The surface this binder covers, on a DUF3617 family protein from Gammaproteobacteria, is largely hydrophobic. Nonpolar side chains from several strands and a stretch of helix lie among loops that carry prolines and a few acidic groups. The binder is an antibody Fv, a pair of heavy and light variable domains.

Target sequence: MKFYRALTVIVASAASLAAVAEEPNINPGMWETTSTVTIQSEQFPIPPRTDTSSECVTAEKIAEGQAFLEDNDDCEFSEKDMRADGMDYTMTCKSPDGGSVTMNASMKFDGDSMTGTIDGDIESPMGVMNMNVEMSGTRTGDC

Starting design: VH: QVQLVQSGAEVKKPGASVKVSCKAFGYTSIFSITHWVRQAPGQGLEWVGWIIHITDFTNYAQKFQGRVTMTRDTSISTAYMELSRLRSDDTAVYYCARESLTTMTSGIWGQGTMVTVSS VL: DIQMTQSPSSVSASVGDRVTIACRASESIRNLLNWYQQRPGKAPQLLIYAASSLYSGVPSRFSGSGSGTDFTLTINSLQPEDFATYYCQQLYGIRWTFGGGTKLEIK

Predicted starting complex, target first:
């Protein structure tokens, strides 16, 4: 429920797709998105967490490259590659205690469906924890 | 500046429940763990449990298993601890503390919430 | 669970003294040990993390040492504000455990 919103981060430096850029193949409407978070750690088992949410995705958000993303001031984006059929980017999120997590995201758009993954390693004194988020979404109707 | 601010003191009767909140200011990262630690009057620190913010997964000290529930609401940066079937020896100050998953440091503590259980 | 044994339970000292406090883990915790200071009526404050690393804003008269199972907090040249209770805490295991505390009192 709460987790997917924290990981759906705004592509803050995504340029306007107005001029020569390809428009994302995303149909505006009401979307249902499911996300599953997996963290693999040798020190302690963490079971997967799955959440589902609904969101109105507007043509304005699509044009701004902000579909399926939420604001998060703790994260910076880089290495963005926006295409009609998907988007790839790198996201670095800072912890207030120090340290950071760098994540790589890959999303695919197909009109009324989307899929995505976010992968990152959380490095700690106890070792590396591998994080994966698997996302899928479908358009369910008009807003 | 990062702060954890806890809900106010509570007075409860035996058998009741209490829910303590811990709100983070200047901090929104999901790559952290909230720990709950209590201290009875004149006693040492006793760990109650933790909740991992990113997955909502929890782990509790054995003596609290079945009586404690820890939750969080990432949209308002708040963690909760609920302790049920209270008894007089649950009288303590309850602290929240944040541990970073990347540094394993716990330098950020709430101010404490006094919970008094009396007839 | 990993038990943490802290000694002594109390110590009396004067301003300017050097004090050492010991902490022993029931099994190796590598260097994953914290030291806290707690003044009466206040939350614990982190002093040392990773056995020997000074937390931000902590005076250099505090130092930590040790690894594995045996750890020491040293306070060089005690100041009036150092009279408090001190706790060690391991974070190697899934569940935190604390030492029993050491009360540092003015002589």
């Amino acid at each position: 429920m709460k987790f997917y919103r924290a990981l759906t981060v705004i592509v803050a430096s995504a340029a306007s797709l107005a001029a020569v850029a390809e428009e994302p193949n995303i149909n505006p409407g009401m979307w249902e998105t499911t996300s599953t978070v997996t963290i693999q750690s040798e020190q302690f088992p963490i079971p997967p967490r799955t959440d589902t949410s609904s969101e109105c995705v507007t043509a304005e958000k699509i044009a701004e490259g902000q579909a399926f993303l939420e604001d998060n001031d703790d994260c910076e984006f880089s290495e963005k590659d926006m295409r009609a059929d998907g988007m790839d980017y790198t996201m670095t999120c800072k912890s207030p205690d120090g340290g950071s997590v760098t994540m790589n995201a890959s999303m695919k758009f197909d009109g009324d469906s989307m899929t995505g993954t976010i992968d990152g390693d959380i490095e700690s004194p106890m070792g590396v924890m591998n994080m994966n988020v698997e996302m899928s979404g479908t358009r369910t109707g008009d807003c | 500046q990062v702060q954890l601010v806890q809900s106010g003191a509570e007075v409860k009767k035996p058998g009741a429940s209490v829910k303590v909140s811990c709100k983070a200011f200047g901090y929104t990262s999901i790559f952290s763990i909230t720990h709950w630690v209590r201290q009875a009057p004149g006693q040492g620190l006793e760990w109650v449990g933790w909740i991992i913010h990113i997955t909502d997964f929890t782990n509790y000290a054995q003596k609290f298993q079945g009586r404690v529930t820890m939750t969080r609401d990432t949209s308002i940066s708040t963690a909760y601890m609920e302790l049920s079937r209270l008894r007089s020896d649950d009288t303590a100050v309850y602290y929240c503390a944040r541990e970073s998953l990347t540094t394993m440091t716990s330098g950020i503590w709430g101010q404490g919430t006094m919970v008094t259980v009396s007839s | 669970d990993i038990q943490m044994t802290q000694s002594p339970s109390s110590v009396s000292a004067s301003v300017g003294d050097r004090v050492t406090i010991a902490c022993r883990a029931s099994e190796s915790i590598r260097n994953l040990l914290n030291w806290y200071q707690q003044r009466p009526g206040k939350a614990p404050q982190l002093l040392i993390y990773a056995a020997s690393s000074l937390y931000s804003g902590v005076p250099s008269r505090f130092s930590g040492s040790g690894s594995g199972t045996d750890f020491t907090l040293t306070i060089n040249s005690l100041q009036p504000e150092d009279f408090a209770t001190y706790y060690c805490q391991q974070l190697y295991g899934i569940r935190w455990t604390f030492g029993g505390g050491t009360k540092l009192e003015i002589k």

Every structure and outcome here is a prediction, with no experimental measurement behind it. Binder residues carry H: or L: for the heavy or light chain, and target residues have no prefix. Numbering is sequential along each chain and follows no antibody scheme. In each round, a script makes substitutions in the parent sequence, the best design so far.

Q: In round 1, what comes of T to I at position H:105 together with R to H at position L:30?

A: The predicted effect is negative, and the parent sequence stays. H:T105, in CDR-H3, only grazes D97, while L:R30, in CDR-L1, hydrogen bonds to the P125 backbone. A shorter histidine might not reach that far, but the variant cannot be placed reliably on the target, and neither substitution can be singled out.

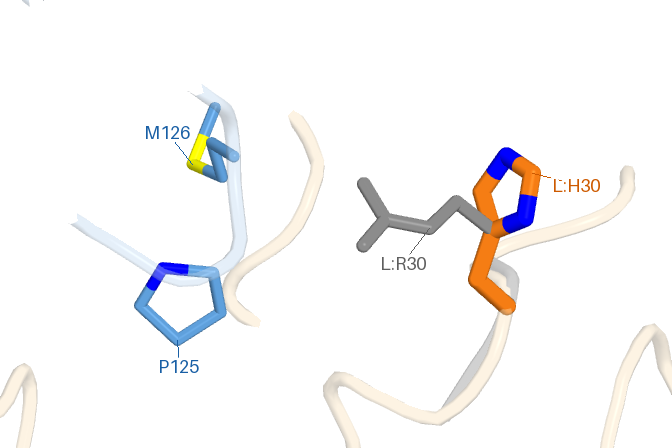
R to H at position L:30 near P125 and M126, with the variant laid onto the parent's pose, the old side chain gray, the new one orange and target residues blue. The close-ups each come from a single predicted structure, whose polar contacts are dashed; the description keeps to bonds found in a majority of the models.

Q: Round 2 tries T to S at position H:102, in CDR-H3. What does removing a methyl group do?

A: It is computed to be strongly favorable, and the serine is carried forward. Threonine hydrogen bonds to the G98 backbone and rests against G99, whereas serine bonds to the S100 backbone. Hydrogen bonds also appear from H:T103 to D97 and from H:T28 to N72, although L:L32 loses M126. The smaller side chain may let the loop settle better against the target's main chain.

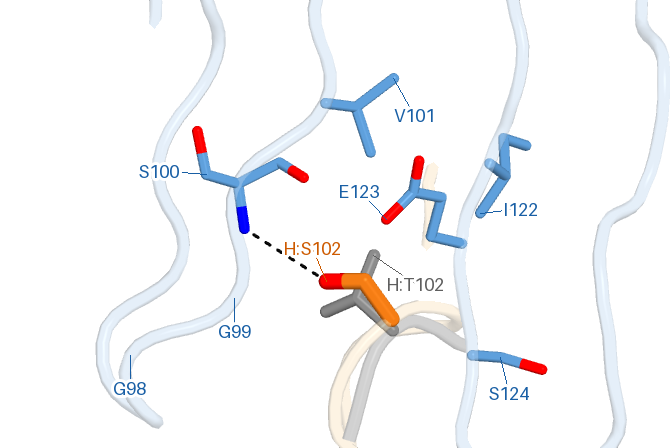
T to S at position H:102, with G98, G99, S100 and V101.

Q: How does round 3 fare, with T to D at position H:55 and M to L at position H:104?

A: The predicted effect is strongly negative, so both are dropped. H:T55, in CDR-H2, sits against V37, I39 and I46, and H:M104, in CDR-H3, lies on P125 and M126. Burying a carboxylate among nonpolar residues could be costly, as could a branched replacement for methionine, but the variant yields no trustworthy pose for checking either idea.

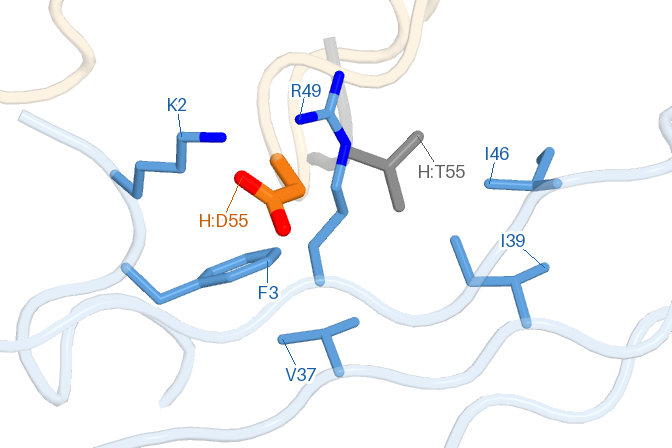
T to D at position H:55, with V37, I39, I46 and R49.

Q: What about I to M at position H:54, in CDR-H2, for round 4?

A: This is computed to be highly unfavorable, and isoleucine stays. Isoleucine touches F3 and M131. Methionine keeps M131 but trades F3 for V37 and I39, and H:T28 loses its bond to N72. Both side chains are hydrophobic, so the difference may lie in isoleucine's compact, less flexible shape.

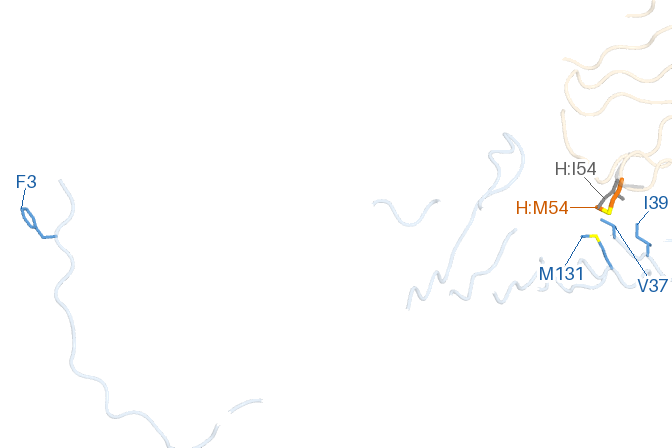
I to M at position H:54, among F3, V37, I39 and M131.

Q: Round 5 pairs T to Q at position H:103 with T to L at position H:105. How does CDR-H3 take them?

A: The pair has a large negative predicted effect and is discarded. H:T103 hydrogen bonds to D97, while glutamine leans on G99 instead. Leucine does press against D97, but H:S100 gives up its bonding to that aspartate for S95, and H:T28 lets go of N72. Disrupting the polar network around D97 is a plausible cause.

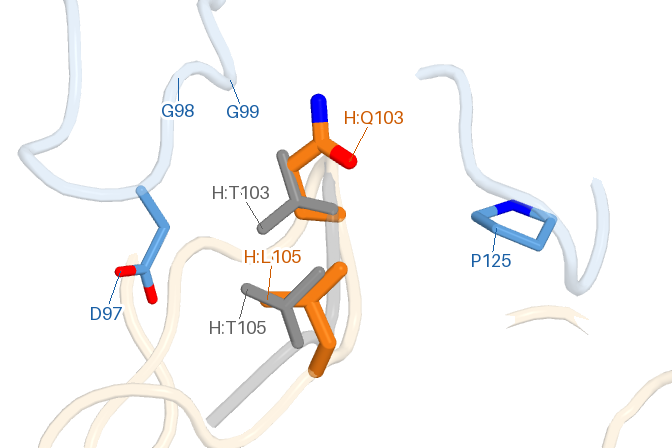
T to Q at position H:103 and T to L at position H:105, with D97, G98, G99 and P125.

Q: In round 6, what follows from F to Y at position H:31, in CDR-H1?

A: The predicted effect is neutral, and phenylalanine remains. Either ring nestles against C93, V101 and M131, with tyrosine touching M91 in place of I122. The pocket seems to accept the hydroxyl without rewarding it.

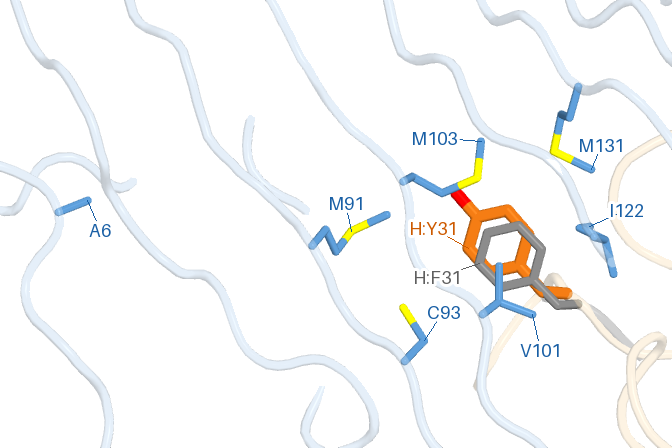
F to Y at position H:31, with M91, C93, V101, I122 and M131.

Q: Round 7 combines T to V at position H:55 with T to I at position H:105. What is the result?

A: The combination is computed to be favorable and becomes the parent sequence. Valine keeps threonine's contacts with V37, I39 and I46 and adds R49, while isoleucine makes fuller contact with D97. Elsewhere, H:Y27 gains D74 and K94 as H:T28 loses its bonds to N72 and D74. Replacing a hydroxyl with a methyl plausibly suits the nonpolar patch around H:55, though the credit belongs to the pair.

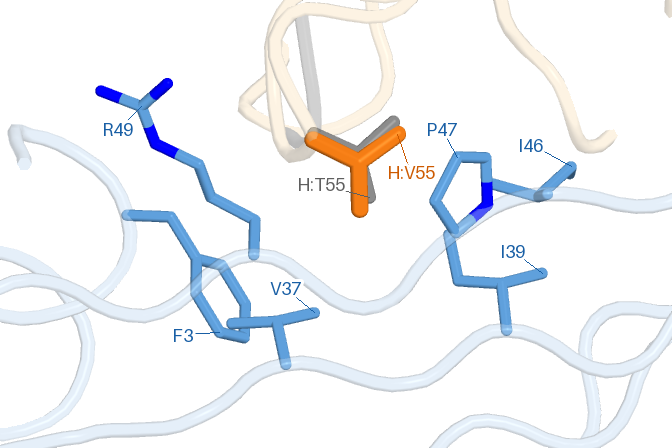
T to V at position H:55, beside V37, I39, I46 and R49.

Q: What do F to V at position H:57 and S to R at position H:100 do in round 8?

A: Their predicted effect is negative, and neither is kept. In the parent, H:F57 of CDR-H2 covers I46 and P47, and H:S100 of CDR-H3 just brushes S95 and D97. The variant docks differently, with valine on M126 and arginine bonded to the D71 backbone. Losing the ring or accommodating a long, charged side chain could each drive that shift.

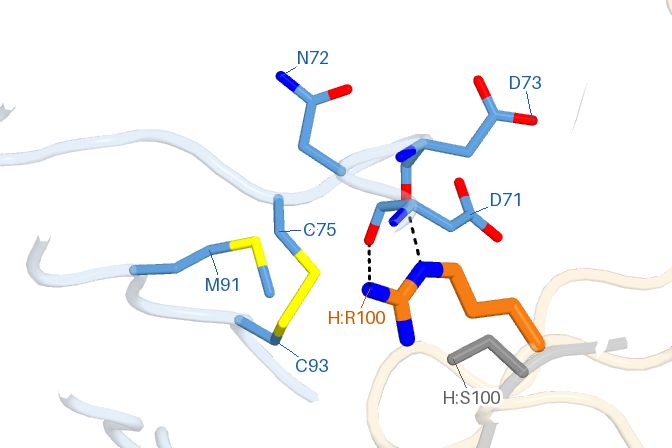
S to R at position H:100 near D71, N72 and D73, with the old binder laid onto the new pose.

Q: Round 9 makes Y to K at position H:27, in CDR-H1. How does lysine compare?

A: It is computed to be about neutral, leaving the parent sequence unchanged. Tyrosine lies along D74, K94, S95 and P96 and bonds to the backbone of K94 and S95, whereas lysine only skims this area. H:I30 gains C93, and both it and H:I54 lose F3. The contacts do not explain why these losses cost so little.

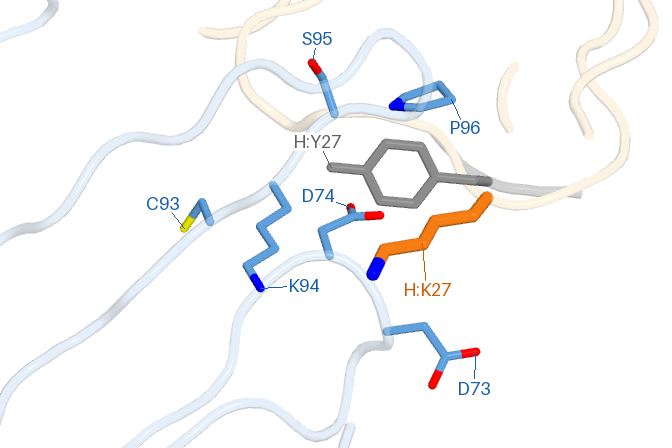
Y to K at position H:27, with D74, K94, S95 and P96.

Q: Where do M to Q at position H:104 and I to K at position L:94 lead in round 10?

A: They are computed to be unfavorable and are set aside. Glutamine keeps methionine's contact with M126 but swaps P125 for S124. Lysine, in CDR-L3, rests on F44 as isoleucine does. Hydrogen bonds also shift, away from H:Y27 and toward H:T28, H:S29 and L:Y55. A polar amide may be a poorer cover for P125 and M126, but its role is not isolated.

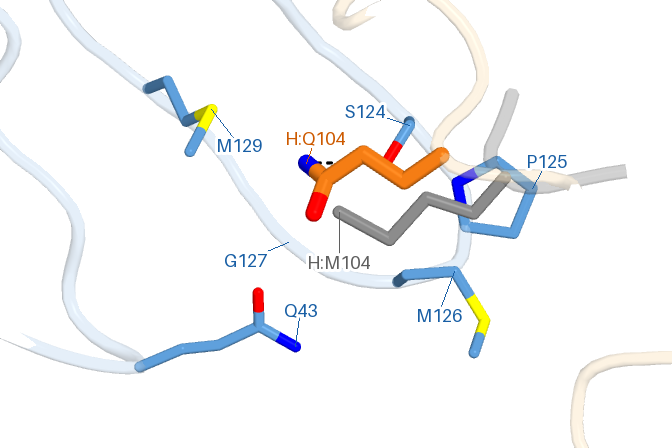
M to Q at position H:104, with S124, P125 and M126.

Q: Round 11 brings Y to F at position H:27 and I to R at position L:94. What happens?

A: The predicted effect is positive, and both enter the parent sequence. Of tyrosine's contacts, phenylalanine retains only P96. Arginine preserves the contact with F44 and adds a hydrogen bond to S124, while L:L32 and L:Y92 close onto M126 and H:I30 loses F3. Arginine's nonpolar stem and polar tip may suit this mixed surface, although either substitution could be responsible.

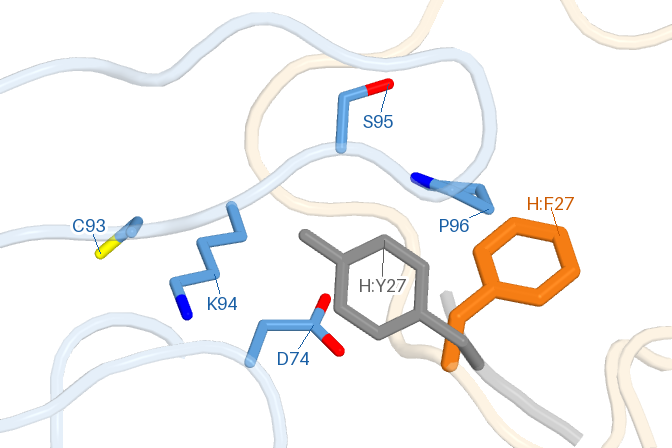
Y to F at position H:27, beside D74, K94, S95 and P96.

Q: In round 12, how do I to W at position H:54 and G to L at position L:93 turn out?

A: These larger side chains are computed to be unfavorable, so the parent sequence stands. Tryptophan keeps V37 and reaches I39 and M131 but gives up F3. Leucine, in CDR-L3, settles on M126, which glycine hardly reaches. Meanwhile H:F31 loses I122, H:V55 loses R49 and H:I108 loses P96, suggesting that the added bulk disturbs the wider fit.

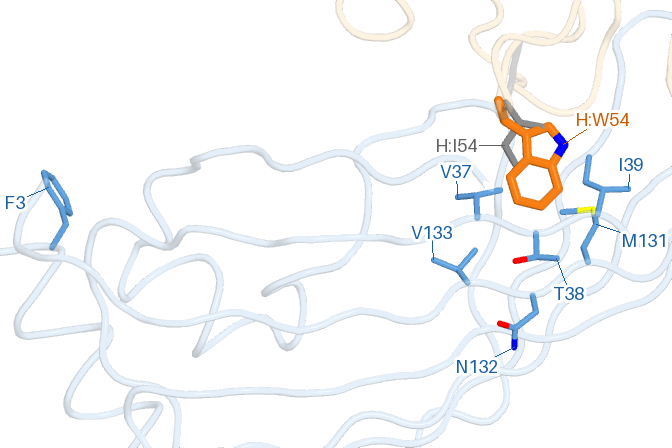
I to W at position H:54, with F3, V37, I39 and M131.

Q: What is the effect in round 13 of V to Q at position H:55 with M to G at position H:104?

A: The predicted effect is negative, and both are rejected. Glutamine gains a bond to the P47 backbone but lacks valine's contacts with V37 and I46. Glycine has no side chain to cover P125 and M126, and nearby H:L101 loses M129. The new contacts apparently do not repay the lost hydrophobic packing.

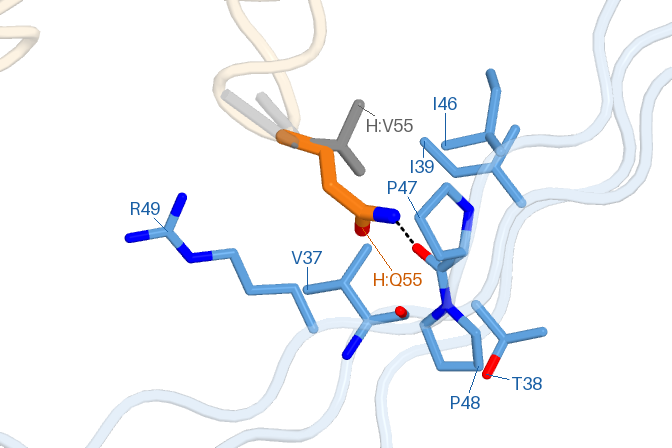
V to Q at position H:55, with V37, I39, I46, P47 and R49.

Q: Round 14 tests R to W at position L:94 alone. How does an aromatic ring do here?

A: It is computed to make little difference, and arginine stays. Tryptophan contacts Q43, F44, S124, M126 and M129 but lacks arginine's hydrogen bond to S124. Broader packing may roughly offset that loss.

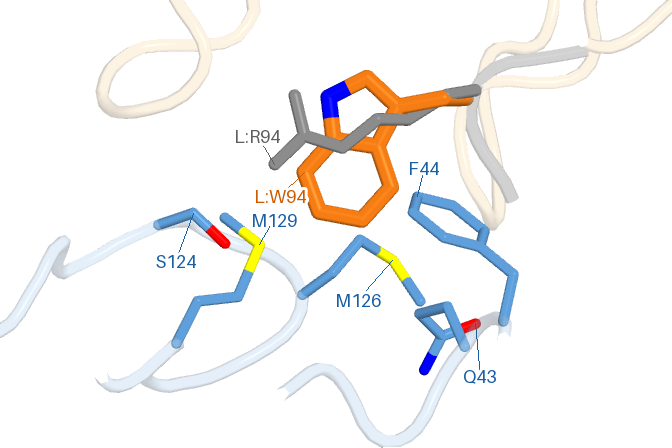
R to W at position L:94, among Q43, F44, S124, M126 and M129.

Q: What comes of Y to W at position L:92 and G to I at position L:93 in round 15?

A: The predicted effect is neutral, and neither is adopted. Tryptophan rests on M126 as tyrosine does, and isoleucine, like glycine, scarcely meets the target. H:F57 loses F44, but these CDR-L3 positions appear to have room for variation.

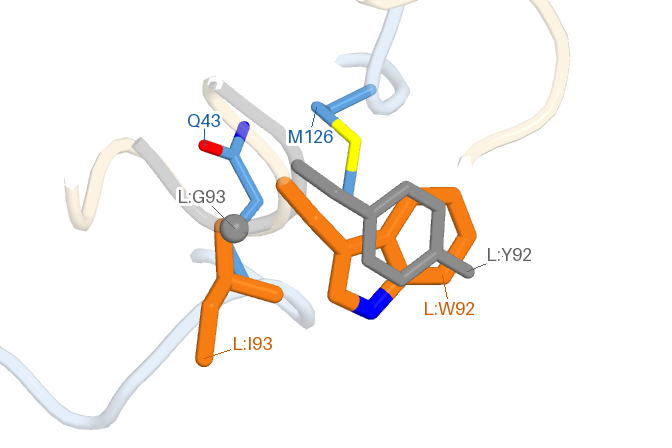
Y to W at position L:92 and G to I at position L:93, near Q43 and M126.

The best design overall comes from round 11. It carries H:F27, H:V55, H:S102, H:I105 and L:R94, a set computed to be strongly favorable relative to the start, and its interface is modelled with confidence.

Final design: VH: QVQLVQSGAEVKKPGASVKVSCKAFGFTSIFSITHWVRQAPGQGLEWVGWIIHIVDFTNYAQKFQGRVTMTRDTSISTAYMELSRLRSDDTAVYYCARESLSTMISGIWGQGTMVTVSS VL: DIQMTQSPSSVSASVGDRVTIACRASESIRNLLNWYQQRPGKAPQLLIYAASSLYSGVPSRFSGSGSGTDFTLTINSLQPEDFATYYCQQLYGRRWTFGGGTKLEIK

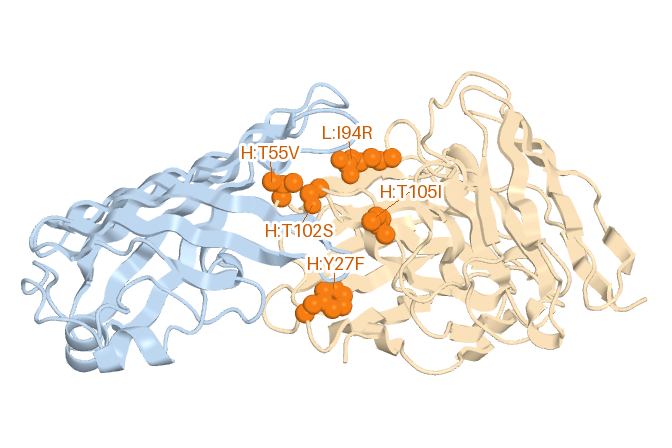
The whole final complex, with the target pale blue, the binder pale orange and the side chains that differ from the start as orange spheres.

For this target, the predictions favor well-fitted hydrophobic side chains with polar contacts around them. An aromatic ring at H:31 fills the pocket by C93, V101 and M131. In CDR-H2, compact branched residues at H:54 and H:55 cover F3, V37, I39 and I46, while H:F57 lies over I46 and P47 and H:D56 forms a salt bridge with R49. In CDR-H3, serine at H:102 against the target backbone is the clearest single predicted gain, and methionine at H:104 remains the preferred cover for P125 and M126. At L:94, arginine or tryptophan can span F44 and S124. Positions H:27, L:92 and L:93 look more forgiving.

The predictions argue most directly against methionine at H:54. With less certainty, because the substitutions come in pairs, they also discourage tryptophan there, aspartate or glutamine at H:55, removing the ring at H:57, replacing H:M104, and combining glutamine at H:103 with leucine at H:105 beside D97.